The target is a GCN5-related N-acetyltransferase from Kribbella.

Target sequence: MEITDLRPDEYAEAARIWEASVRATHDFVTEADLDVFRPLVRAAFGQIEHLAGLRDGAGRLLGFAGAADGKLEMLFLAPASRGRGGGTLLLEHARGAFGVTAVDVNEQNHQAVGFYLHHGFQVVGRSAVDGTGKPYPLLHLRIAAQ

Starting minibinder: SIEEMLGFLRRALAEFARTPASPEERRAVSESAARVARKAETGEAGEEDLLRSALELIRLLIEYFMKNRRIFIAN

The two are predicted to dock like this:
Amino acid sequence: MEITDLRPDEYAEAARIWEASVRATHDFVTEADLDVFRPLVRAAFGQIEHLAGLRDGAGRLLGFAGAADGKLEMLFLAPASRGRGGGTLLLEHARGAFGVTAVDVNEQNHQAVGFYLHHGFQVVGRSAVDGTGKPYPLLHLRIAAQ
Amino acid sequence: SIEEMLGFLRRALAEFARTPASPEERRAVSESAARVARKAETGEAGEEDLLRSALELIRLLIEYFMKNRRIFIAN
């Protein structure tokens, strides 16, 4: 598996990975939510400061990460590519190349929370609702000070 | 197309209206949306000027929704 910059001609495939991942992992996301957010996510790739893609030996996109201002904004894997260390590779790249020290994650996404805690992030805060006011609590995570 | 973009903007603005956005965030989005609506209705602005205004509104909405995390669920 290899990490390279995500190119603009790959943004459509990255958006499909985002949607497949969300559908596979989040029963609290409705079809109405996806209808609004799908075009926004598609457009967001042009605004995110740092983007990287994870690829197999044939160059197929398996996942991606996006970061800005030291904060991890996106980390997604195609559902079929999960459990093979791709998330670790993307996170390590985002920390090393993009200077990531912080991430926000839905408290209900226990697998993602466990993943970040395993990689040295600590809970430094919590919001009882997400920033749009929905009852989806966010944990605010930061790399532990050394 | 422009028509598709305006349709999307109407749906995204409806979702934004249901959020607890700050007065400052709400004012910025409302002012940008009003500019887009005026240019779309009058036809006085060229298509390029309308597109530019619509892209500005899209940028504000992406900023708001990214900041608030609902559309960027970490794996």

All structures here are predicted, and every verdict on binding is computed from them rather than measured.

Computed for F8K+A74M: weaker binding to the target. F8, on the binder's first helix, rests against the target's P39 and L40, while A74, in its tail, only grazes residues such as L75. The mutant cannot be placed reliably. Lysine may suit that nonpolar patch poorly, but either change could be responsible.

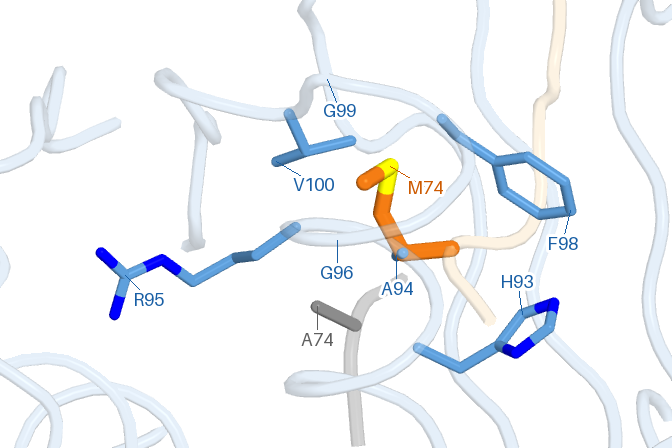
A74M overlaid on the starting pose near target R95, F98 and V100, with the old side chain gray, the new one orange and target residues blue. Here and below, any dashes link polar atoms that lie close in one sampled model; the text follows the consensus of the predictions, so the two can differ.

Carrying R70H, the binder is predicted to attach less firmly. R70 touches the target's F37 and lies near the positive K134. Histidine should ease that repulsion, yet the mutant's position is uncertain, so contacts cannot explain the loss.

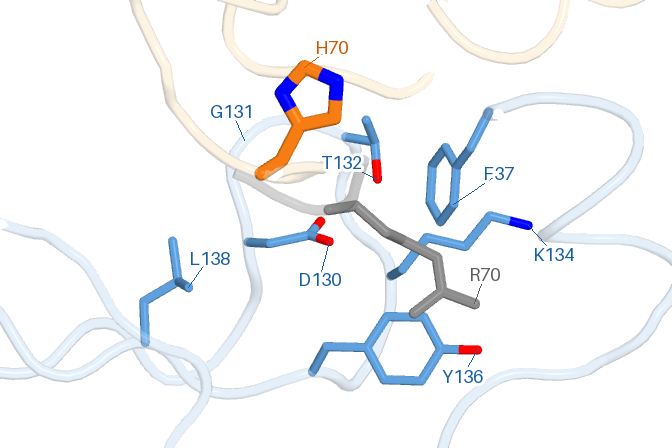
R70H beside target F37, D130, K134 and Y136.

F72L: a worse binder, by prediction. F72 makes only glancing contact with the target's V41 and F76, and the leucine version has no dependable pose. The aromatic ring may matter more than those light contacts suggest.

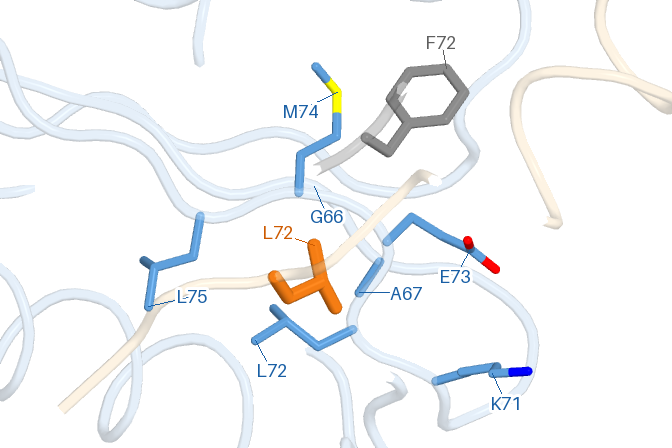
F72L overlaid on the starting pose near target L72, M74 and L75.

For R69K+A74L, computed binding is weaker. R69 forms salt bridges with the target's E73 and D104. Lysine keeps the charge with less reach, while leucine adds bulk at the lightly engaged A74. Either could hurt, and the modelled complex is too uncertain to say which.

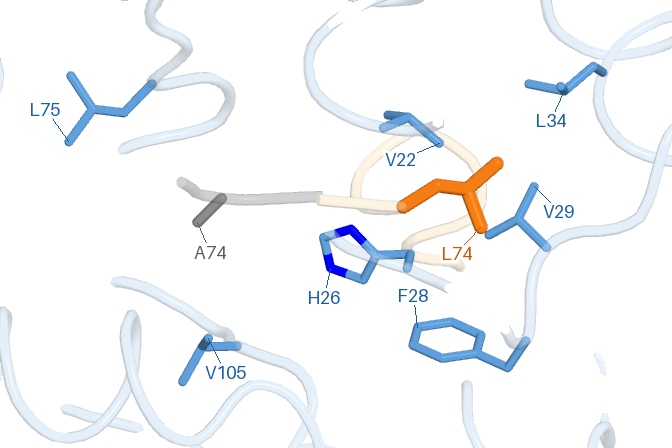
A74L overlaid on the starting pose near target V22, H26 and L75.

With F65V+R69A, the binder is expected to hold less firmly. F65, on the third helix, lies against the target's F37, L40 and T132. Valine offers much less nonpolar surface, and alanine cannot make R69's salt bridges. Both are plausible costs, though no trustworthy pose confirms them.

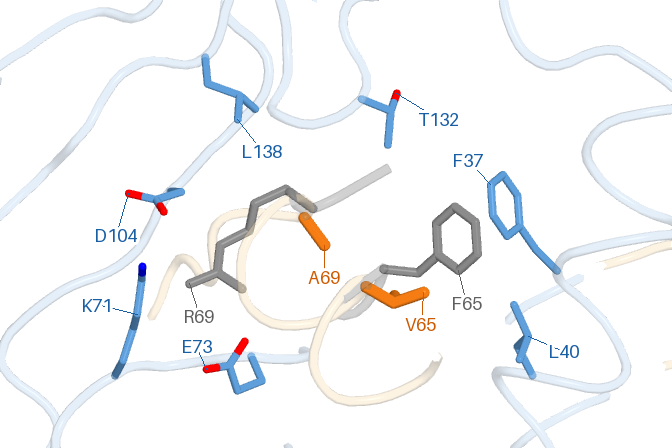
F65V+R69A overlaid on the starting pose near target F37, L40, E73 and D104.

Y64T makes a worse predicted binder. Y64 only brushes the target's G131 and T132, and the mutant's contacts are unresolved. Threonine branches close to the backbone and suits helices poorly, so the cost may lie within the binder.

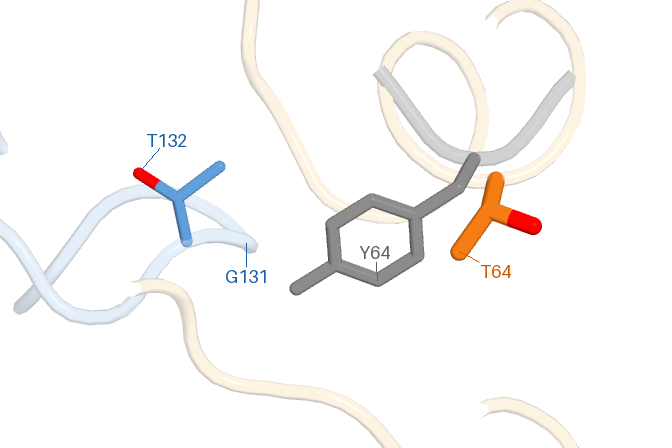
Y64T overlaid on the starting pose near target G131 and T132.

Computed for I62W+F72S: weaker binding. I62 sits against the target's A43, A44 and Q47, where tryptophan may be too large, and serine removes the ring at binder position 72. No reliable arrangement emerges, but the result agrees with the earlier loss from F72L.

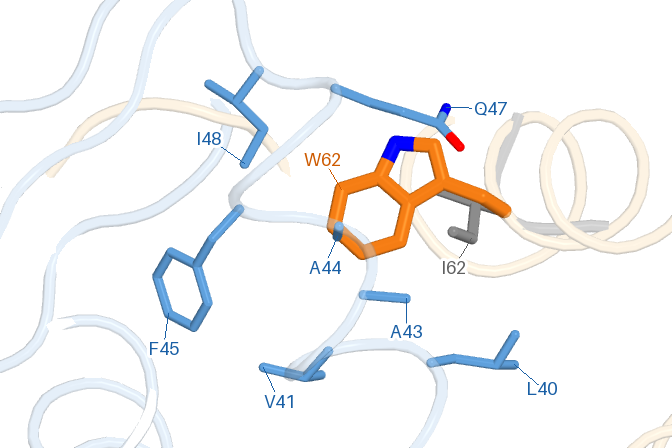
I62W overlaid on the starting pose near target A43, A44 and Q47.

Carrying T19S+R70H, the binder is modelled as attaching less firmly. T19, in a loop, touches the target's T132, and serine trims away its methyl group. The new contacts are unclear, and since R70H already loses alone on this background, little can be pinned on T19S.

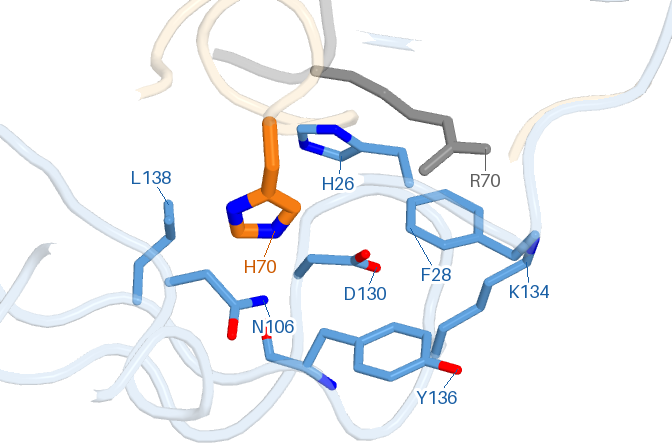
R70H near target H26, D130, K134 and Y136.

A12N+R69Q: a far worse binder in the prediction, with no credible pose. Asparagine puts a larger, polar group where A12 skims the target's V36. Neutral glutamine gives up R69's charge pairing with target E73 and D104. Either or both may account for the drop.

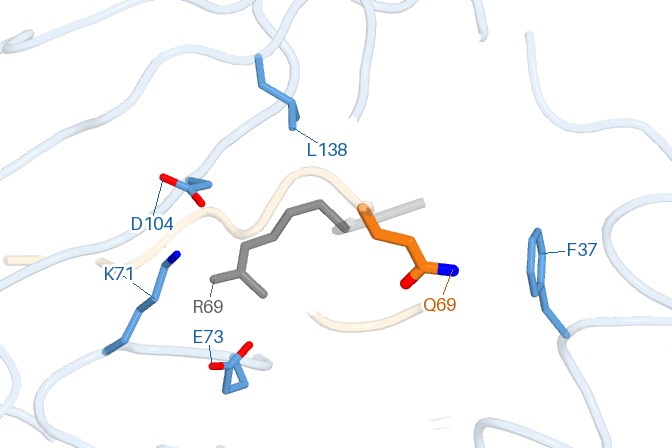
R69Q overlaid on the starting pose near target K71, E73 and D104.

The computation for I62N+N75M gives weaker binding. Asparagine brings polarity to I62's spot beside the target's A43 and A44, while methionine removes the terminal residue's amide, loosely placed near target T25 and R82. Both could be mismatches, though where this mutant sits is uncertain.

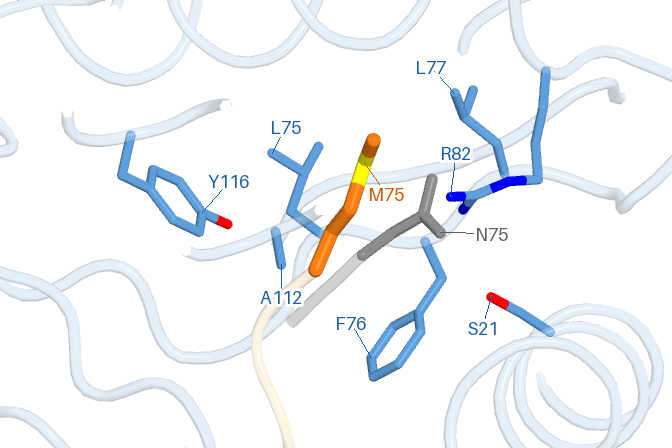
N75M among target S21, L75, F76 and R82.

With R59Y+R69M, the predicted grip is less firm. R59 leans on the target's Q47, and R69 pairs with its E73 and D104. The mutant, which lacks a convincing pose, may miss those positive charges. The starting design is still the current lead.

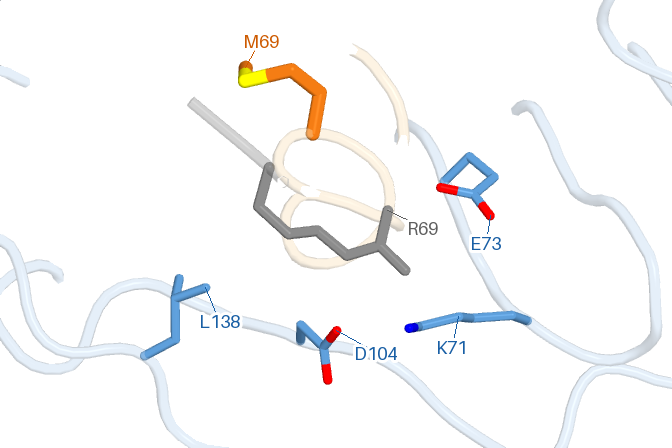
R69M overlaid on the starting pose near target K71, E73, D104 and L138.

I62V: a far better predicted binder, and now the current lead. Valine, one carbon smaller, keeps contact with the target's A44 and Q47 and trades A43 for L40. Elsewhere, the backbone of binder R59 gains a hydrogen bond to Q47, and binder F72 settles against target V41. The smaller side chain probably lets the third helix seat better against the target's helix.

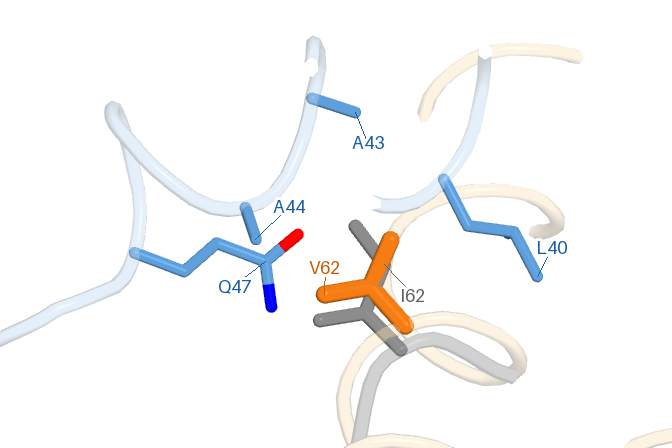
I62V beside target L40, A43, A44 and Q47.

Computed for F65W+M66Y: far weaker binding than the current lead. F65 meets the target's F37, L40 and T132, and M66 meets its I48. Both replacements are bulkier and may crowd this face of the helix, although the mutant cannot be positioned with confidence.

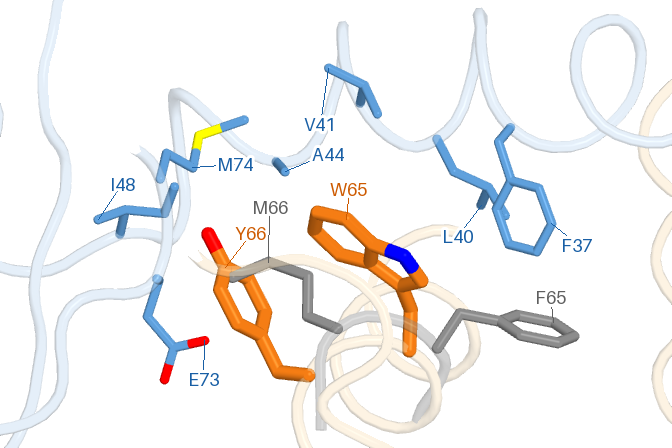
F65W+M66Y overlaid on the current lead's pose near target F37, L40 and I48.

Carrying R69S+I71M, the binder is predicted to attach more firmly. In the I62V design, R69 has different partners than at the start, forming salt bridges with the target's D33 and D130. Serine gives these up and retains only a contact with F37. M71 keeps isoleucine's backbone hydrogen bond to target W18 and its contact with F37, while also nestling against W18, V22 and V29.

The binder's Y64 and R70 gain hydrogen bonds to target G131 and D130, respectively. Flexible methionine plausibly fills a nonpolar pocket while serine gives the loop room, but neither is tested alone. Both join I62V in the current lead.

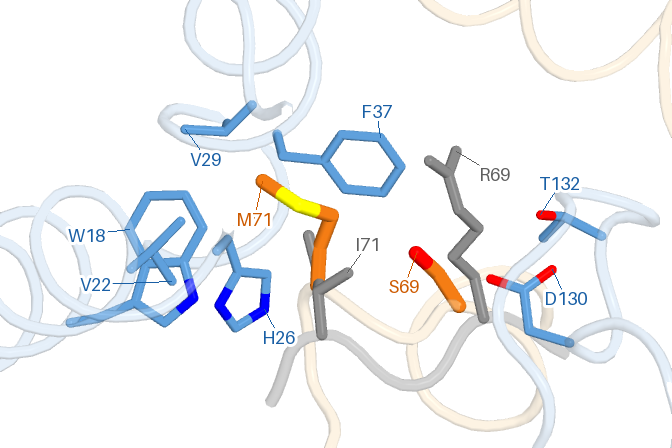
R69S+I71M with target W18, V22, V29, F37 and D130.

L61R+K67Q: a far worse binder, as modelled. L61 lies at the fringe of the target's L40, and K67 at the fringe of its K71 and E73. These faint contacts explain little, and the mutant's placement is unreliable. Swapping leucine for a charged residue may disturb the binder's own packing.

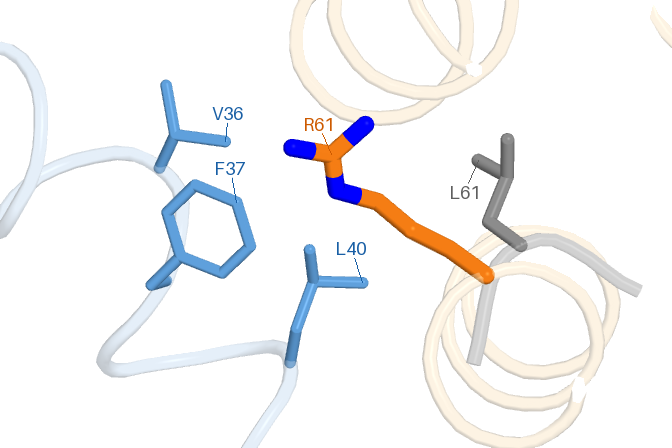
L61R overlaid on the current lead's pose near target V36, F37 and L40.

For F8D+R70H, computed binding is tighter, and both changes enter the current lead. D8 still touches the target's P39 but releases L40, which binder A12 now meets. H70 keeps arginine's backbone hydrogen bond to target D130, adds a side-chain bond to it and a backbone bond to H26, and lies against K134 and Y136. The binder's P20 and Y64 lose their links to target G133 and G131.

R70H loses on the starting design, so its effect may depend on the remodelled loop around it, though F8D could also supply the gain.

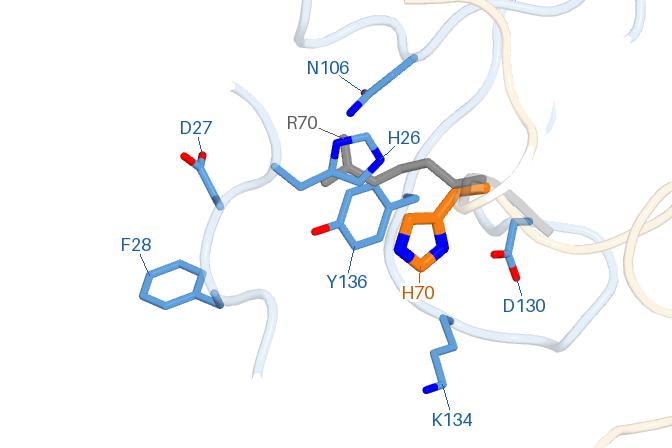
R70H among target H26, D130, K134 and Y136.

With V62I+H70R, the binder is expected to attach far less firmly, so the current lead stands. Both changes restore starting residues. Isoleucine touches the same target residues as valine (L40, A43, A44 and Q47), so contacts reveal no penalty there. Arginine keeps the backbone bonds to target H26 and D130 and reaches the backbone of D27, but lacks histidine's side-chain bond to D130. That loss may contribute, as may the extra bulk at 62, given how I62V fares alone.

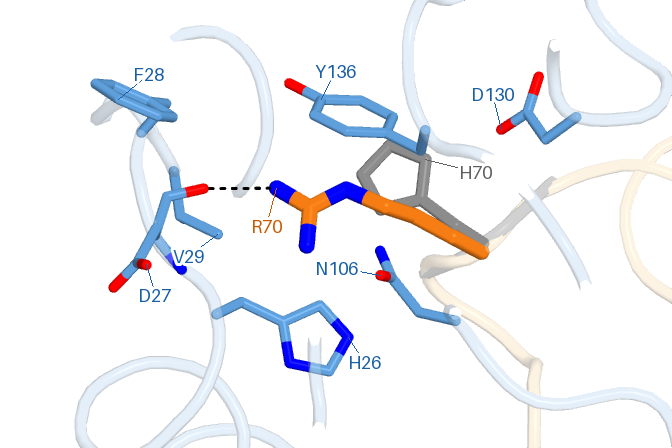
H70R near target H26, D27, D130 and Y136.

The best design overall is F8D+I62V+R69S+R70H+I71M, which has a confidently modelled interface and is predicted to bind far better than the start.

Its sequence: SIEEMLGDLRRALAEFARTPASPEERRAVSESAARVARKAETGEAGEEDLLRSALELIRLLVEYFMKNSHMFIAN

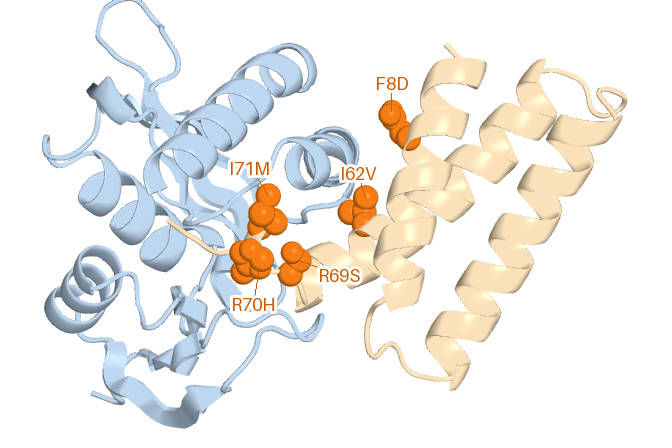
The whole final complex, with the target pale blue, the binder pale orange and the side chains that differ from the start as orange spheres.

Against this target, the predictions favor an interface carried by the binder's third helix and tail. The helix wants nonpolar side chains of carefully matched size. The clearest case is a small valine at 62, facing target L40, A43, A44 and Q47. Beside it, binder F65 covers target F37 and L40, and M66 meets I48.

In the tail, the favored combination is a small serine at 69, a histidine at 70 that hydrogen bonds to target D130, and a flexible methionine at 71 reaching W18, V22 and V29, though each arrives as part of a pair. An aromatic F72 lies against target F37, V41 and M74, and a polar N75 hydrogen bonds to S21, T25 and N109. The first helix adds a salt bridge from E15 to target K134, and need not be aromatic at 8.

The predictions argue against replacing binder F72 with leucine or Y64 with threonine. With less certainty, because the changes come in pairs, they also disfavor bulky or polar residues at 62, larger aromatics at 65 and 66, long nonpolar side chains at 74, and a positive charge at 61.